# Substitutions in a nanobody against a HicB antitoxin

The target is a type II toxin-antitoxin system HicB family antitoxin from an unclassified Castellaniella.

Target sequence: MSNVLEYKGYLGTVEFSVEDNCLCGKVEFINDLILFEGTSIKEIQQAFRDAIDHYLQSCAARQVPPEHPFKGSFNVRVGRDLHQKAAYEARRRGVALNELIIQALKNEMRASG

Starting nanobody, numbered sequentially along the chain: EVQLVESGGGLVQPGGSLRLSCAASGFTSSRQIDAWFRQAPGKEREGVSGIRPSSGITYYADSVKGRFTISSDNAKNTVYLQMNSLRPEDTAVYYCARLIFEGRYLWFGGGEDYWGKGTLVTVSS

All structures here are computed, and every change in binding is a prediction rather than a measurement.

## Round 1

S54T adds a methyl group to a CDR2 serine that hydrogen bonds to the target's D20. The substitution is predicted to neither help nor hurt binding, so the starting design remains the reference. T54 makes no steady contact, and the binder's R52 also loses its salt bridge with D20. These polar links to D20 appear to be dispensable.

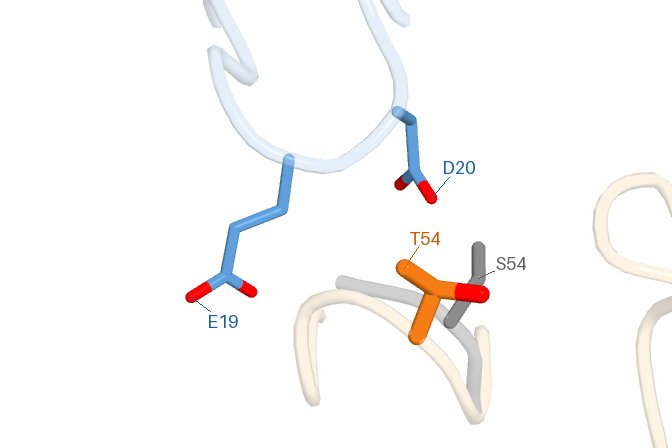
S54T near target E19 and D20, with the old side chain in gray, the new one in orange and target residues in blue. Dashes in these pictures mark polar contacts in a single prediction; the discussion ignores those that don't recur across predictions.

## Round 2

R52M and I57D both fall in CDR2, where R52 forms salt bridges with target D20 and E37, and I57 rests against target S17 and C24. Predicted engagement is reduced relative to the reference, and the pair is dropped. The variant has no reliable pose from which to read contacts. Removing a positive charge and adding a negative one probably suits this acidic surface poorly, though the two effects cannot be separated.

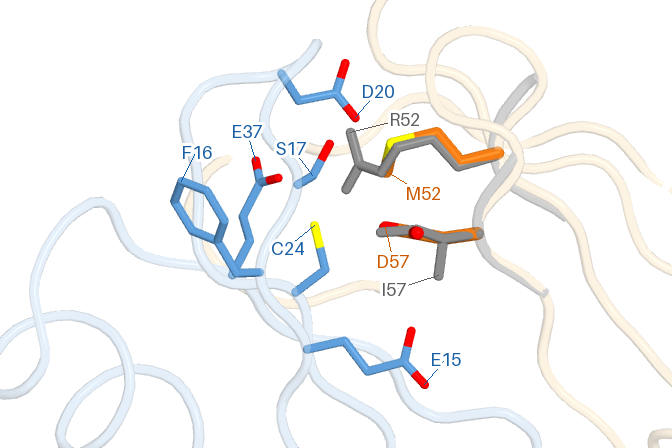
R52M and I57D laid onto the earlier design's pose, with target E15, S17, D20, C24 and E37.

## Round 3

I33V in CDR1 and L106I in CDR3 alter two side chains that lie against target L35; L106 also shares a backbone hydrogen bond with it. Computed against the reference, the outcome is flat, and neither is kept. V33 still touches L35, while I106 retains only the backbone bond, and the binder's I57 comes away from target C24. The main-chain pairing at 106 evidently tolerates a differently branched side chain.

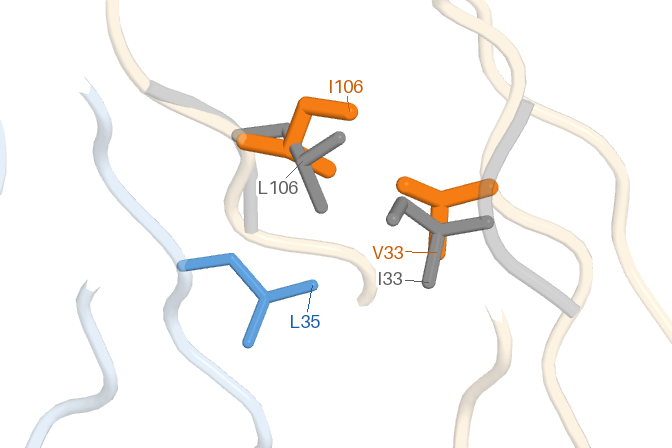
I33V and L106I beside target L35.

## Round 4

S30I replaces a CDR1 serine that only grazes target D20, and F101Y adds a hydroxyl to a CDR3 ring lying on target L35 and E37. Together they are predicted to leave binding about where it was, and the reference stands. I30 finds no lasting partner. Y101 trades its packing for a hydrogen bond to E37, and the binder's S55 loses its bond to D20. Gains and losses may simply cancel.

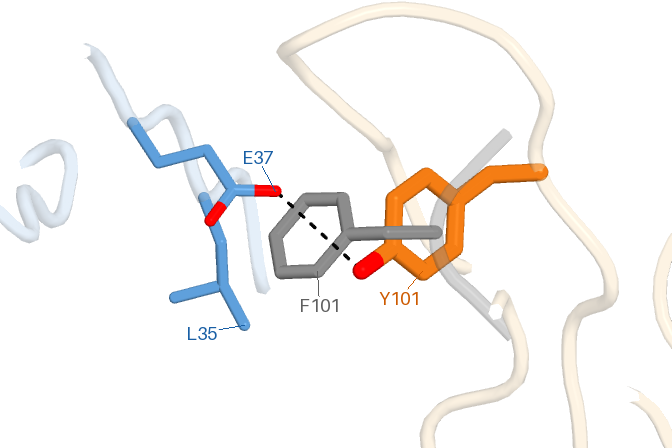
F101Y with target L35 and E37.

## Round 5

R52W, on its own, puts a large neutral ring in place of the CDR2 arginine that pairs with target D20 and E37. Modelled engagement falls below that of the reference, and the substitution is discarded. The binder can no longer be placed with confidence. Since round 2 also removed this arginine, the simplest inference is that a positive charge here helps locate the binder, and that hydrophobic bulk cannot stand in for it.

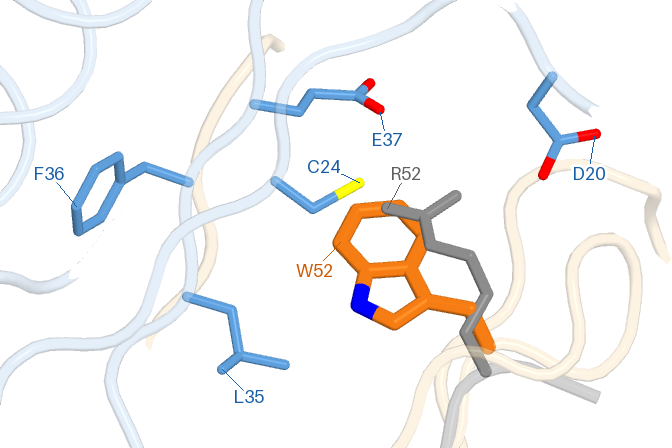
R52W among target D20, C24, L35, F36 and E37.

## Round 6

R52W now comes with G103Y, at a CDR3 glycine that just brushes target E37, the carboxylate that R52 engages along with D20. The computed outcome is negative for binding, so the reference is unchanged. Again the pose is uncertain. The tyrosine does not make up for the missing arginine, and because R52W alone is already unfavorable, we learn little about position 103.

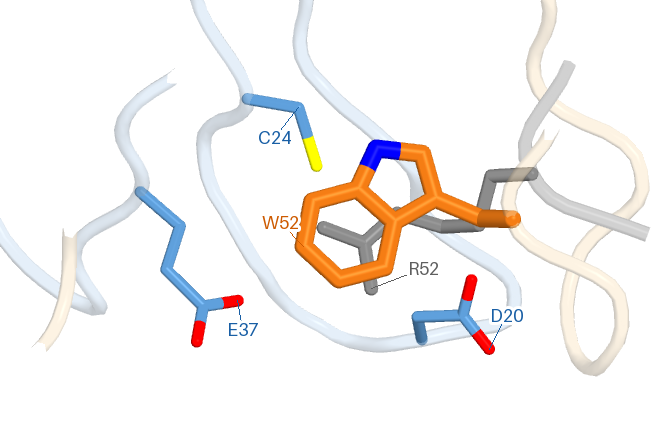
R52W with target D20, C24 and E37.

## Round 7

R31F exchanges a CDR1 arginine, salt bridged to target E37, for an aromatic ring. Binding is predicted to be no better and no worse, and R31 stays. F31 has no stable contact, and the pose shifts: the binder's R52 and S54 let go of target D20, its Y59 moves from target K26 to C24, and its framework E44 approaches the like-charged target E67. This arginine seems easier to spare than R52, although the rearrangement complicates the comparison.

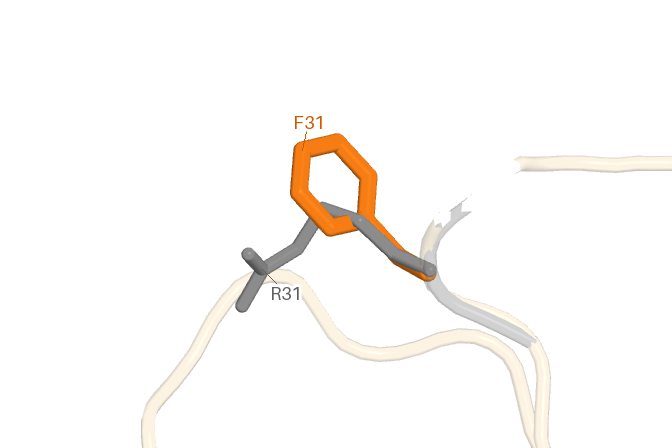
R31F with the old binder laid onto the new pose and no target residue close enough to draw.

## Round 8

I33V returns by itself, trimming a methyl group from the CDR1 residue that leans on target L35. Predicted engagement improves, and this variant becomes the reference. V33 keeps the L35 contact, while the binder's S54 loses its hydrogen bond to target D20 and its I57 leaves target C24. These contacts do not explain the gain. The flat result in round 3 suggests that L106I offset it there.

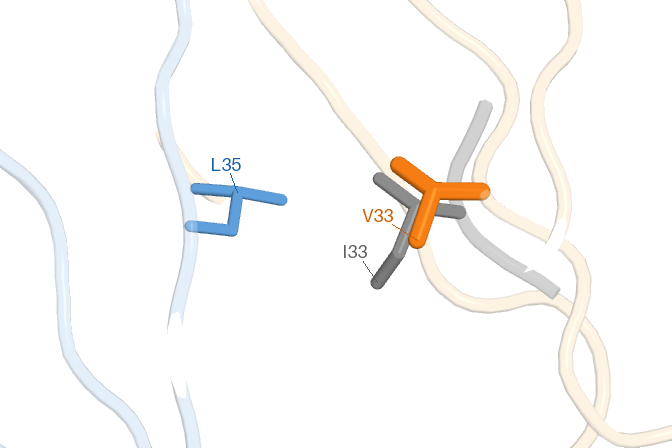
I33V next to target L35.

## Round 9

R52N and S54I change CDR2, where R52 now pairs only with target E37 and S54 scarcely reaches target D20. Against the reference, the computed outcome is strongly negative, and both are set aside. No dependable pose emerges. Asparagine is polar, but it lacks the reach and charge of arginine, so the result fits the other replacements at 52. A greasy isoleucine near D20 may add to the penalty.

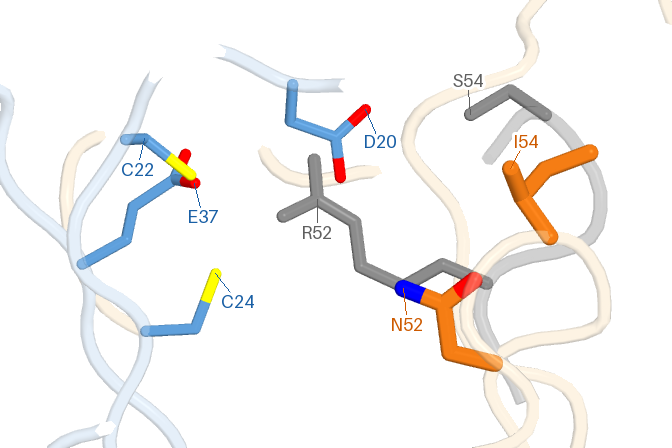
R52N and S54I with target D20, C22, C24 and E37.

## Round 10

G103A gives a methyl side chain to the CDR3 glycine at the fringe of target E37. This is predicted to hurt binding, and the glycine is retained. A103 makes the same marginal contact, so the interface offers no explanation. Glycine can adopt backbone angles that other residues find costly, and the loop may need that freedom just ahead of its main contacts.

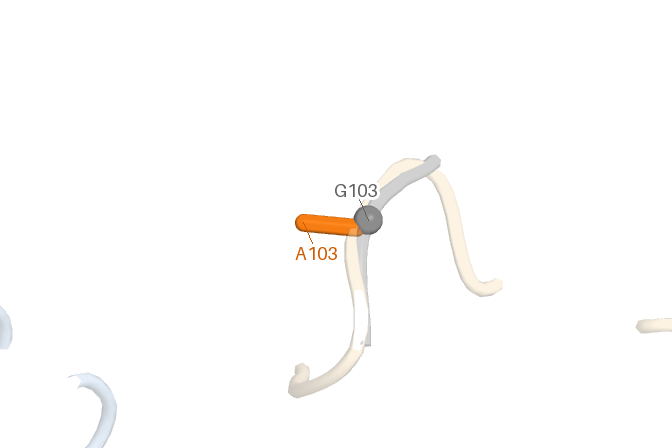
G103A, with no target residue close enough to draw.

## Round 11

G109W places a tryptophan at a CDR3 glycine whose backbone hydrogen bonds to target R62. Modelled engagement is weaker than for the reference, which stays in place. W109 lies against R62, but the backbone bond is gone; the binder's I57 regains target C24. The added packing apparently fails to repay the loss of the hydrogen bond, or of the glycine's flexibility.

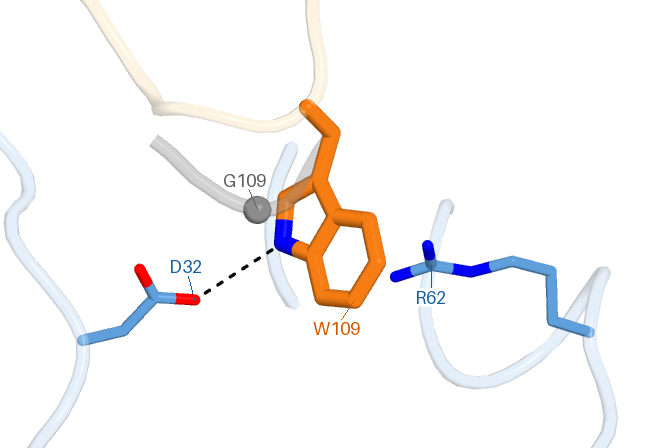
G109W near target D32 and R62.

## Round 12

R31K and A35F both alter CDR1, where R31 pairs with target E37 and A35 barely reaches target L33. The pair computes as unfavorable for binding and is not carried forward. Neither new side chain holds a steady contact, though the binder's F101 picks up target F36. Lysine thus keeps the charge without keeping the salt bridge. Since R31F was tolerated, crowding by F35 is a plausible cause, but it is not tested alone.

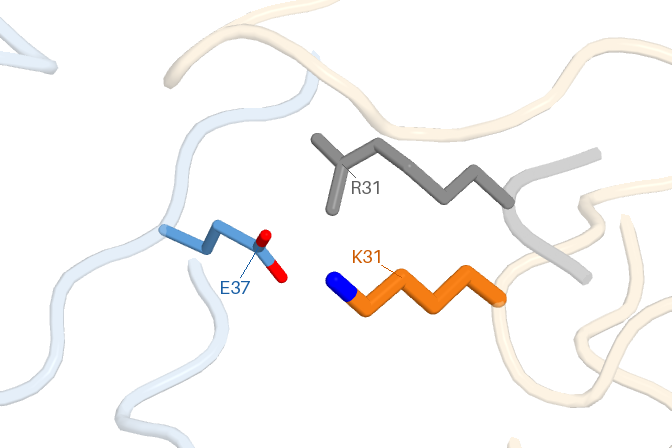
R31K with target E37.

## Round 13

R104G removes a CDR3 side chain that packs against target E37 and forms a salt bridge with target E43, while the backbone hydrogen bonds to E37. The substitution is predicted to weaken binding and is dropped. G104 preserves only the backbone bond. New CDR2 contacts, from R52 and S54 to target D20 and from S55 to target E19, do not compensate. The arginine's reach to E43 probably matters, and glycine may also loosen this stretch of the loop.

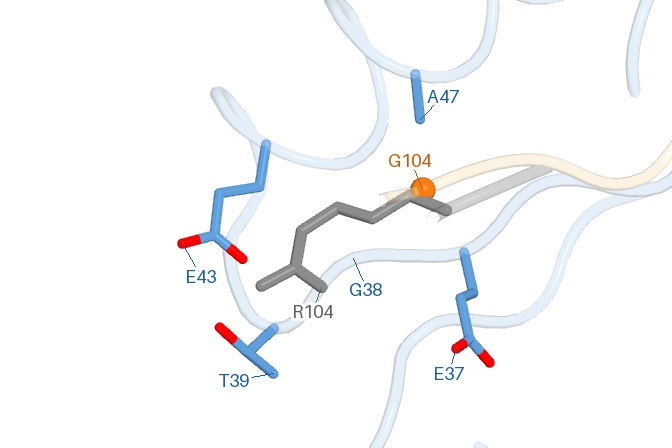
R104G with target E37, G38, T39, E43 and A47.

## Round 14

V33I, E102R and G103S come together. V33 in CDR1 touches target L35; in CDR3, E102 has no regular partner and G103 skims target E37. Predicted engagement is reduced, so the reference holds. The pose is too uncertain to assign contacts. Reversing round 8 and again replacing G103 could each account for the decline, which leaves the effect of the charge reversal at 102 unknown.

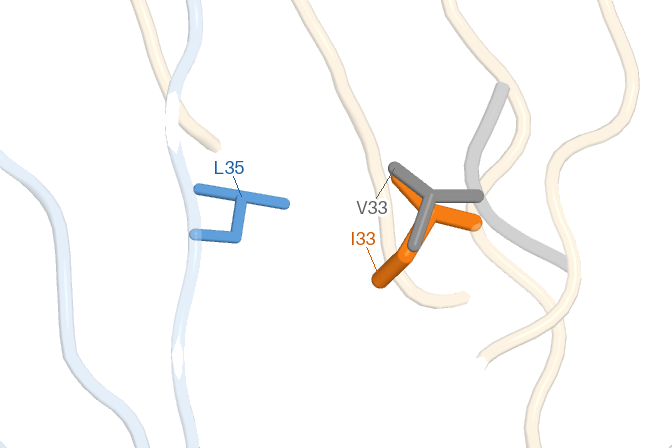
V33I beside target L35.

## Round 15

Y105N and L106I alter neighbors in CDR3. Y105 packs against target F36 and the helix residues D50, A51 and H54, while L106 meets target L35 through both side chain and backbone. The computed outcome is negative, and neither is adopted. N105 makes no steady contact. I106 touches L35, F36 and A51 but lacks the backbone bond. That bond survived L106I in round 3, so I suspect that losing the ring at 105 lets the segment slip.

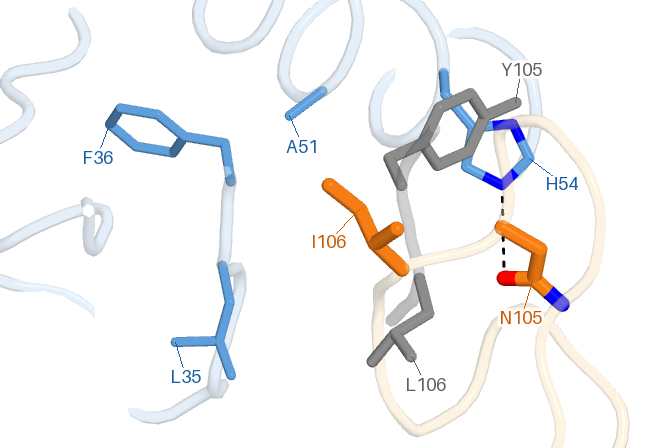
Y105N and L106I, with the old binder laid onto the new pose, near target L35, F36, A51 and H54.

## Round 16

S55I and I57R in CDR2 are combined with G110D in CDR3. S55 hydrogen bonds to target D20, I57 rests on target S17, and G110 has no steady contact. The combination is predicted to help binding and becomes the reference.

I55 packs against D20. R57 lies along target C24 and E15, forming a salt bridge with the latter. D110 packs and hydrogen bonds with target H54, and engages target R62 through a salt bridge and a backbone hydrogen bond. Matching charges on both flanks of the site is a likely reason, though no single substitution can take the credit.

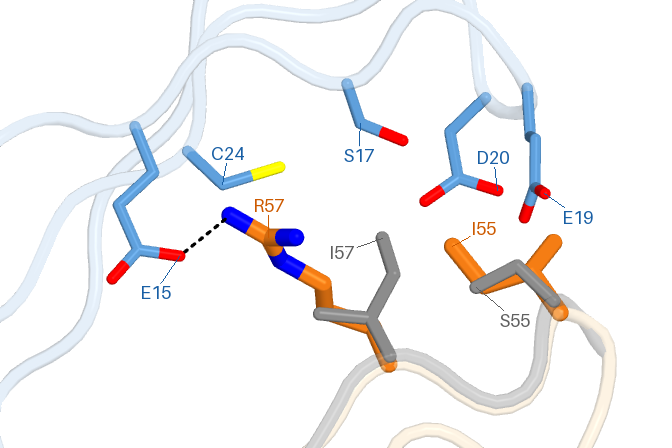
S55I and I57R with target E15, S17, E19, D20 and C24.

## Round 17

Y105F and D113G both lie in CDR3. Y105 sits against target F36, D50, A51 and H54, and now also hydrogen bonds to H54; D113 has no lasting contact. Modelled engagement improves, and both substitutions enter the reference. F105 keeps the same packing without the hydrogen bond, G113 still has no partner, and the binder's R104 loses its packing on target E37. The ring appears sufficient at 105. The gain could come from shedding the hydroxyl or from removing a negative charge near an acidic target.

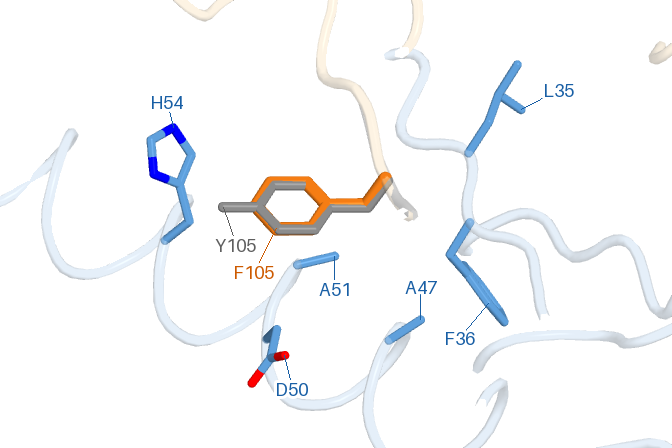
Y105F among target L35, F36, A47, D50, A51 and H54.

## Round 18

W107Y changes a CDR3 tryptophan that hydrogen bonds to target D32 and packs against target D32, I34, H54, Y55 and S58. The computed outcome is positive for binding, and the tyrosine is kept. Y107 retains those packing partners but hydrogen bonds to target R62 instead of D32.

Elsewhere, the binder's framework residues E46 and S63 gain hydrogen bonds to target N31, replacing E46's packing there, while its V33 and F37 lose touch with target L35 and L33, respectively. The smaller ring may let the binder settle a little differently, favoring these polar contacts.

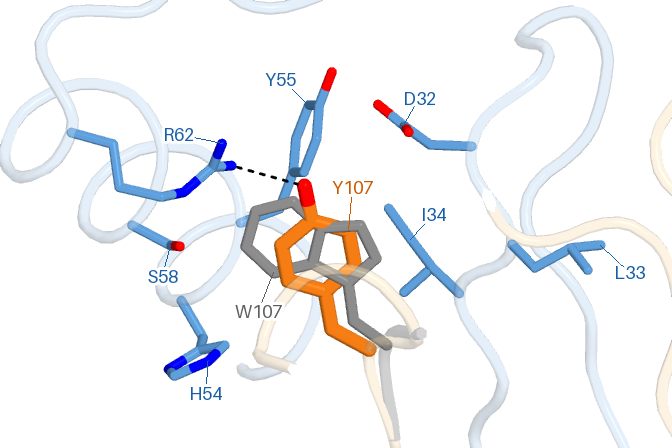
W107Y with target D32, L33, I34, H54, Y55, S58 and R62.

## What the predictions favor

The best design is the one from round 18, carrying I33V, S55I, I57R, Y105F, W107Y, G110D and D113G. It is predicted to bind far better than the start, and its interface is modelled with confidence.

Final sequence: EVQLVESGGGLVQPGGSLRLSCAASGFTSSRQVDAWFRQAPGKEREGVSGIRPSIGRTYYADSVKGRFTISSDNAKNTVYLQMNSLRPEDTAVYYCARLIFEGRFLYFGDGEGYWGKGTLVTVSS

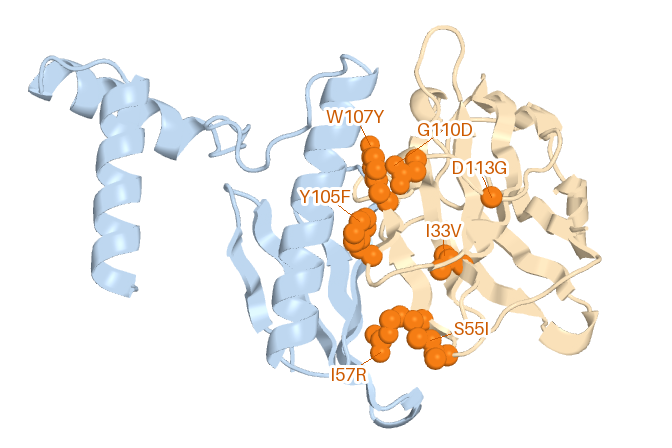
The whole final complex, with the target in pale blue, the binder in pale orange and side chains that differ from the start as orange spheres.

The predictions favor a CDR3 that pairs with the target's strand, through the backbones of binder residues 104, 106 and 108 against target E37, L35 and L33. Aromatic side chains cover the surface around it. On the binder, F101 and F108 lie over the strand, F105 sits between target F36 and the helix at A51 and H54, and Y107 meets target I34, Y55 and S58 while offering its hydroxyl to R62.

Around that core, the models favor complementary charge. The clearest cases are binder R52 against target E37 and binder R104 against target E43. Binder R57 near target E15 and binder D110 near target H54 also fit, although they arrived together with I55, and D110's salt bridge with R62 does not persist in the final model. Valine is preferred to isoleucine at binder position 33, for reasons the contacts leave unclear.

The changes to avoid in the binder are neutral replacements for R52, loss of the R104 side chain, a side chain at G103, bulk at G109 and probably loss of the ring at 105. Hydrogen bonds to target D20 and the salt bridge from binder R31 appear much more negotiable.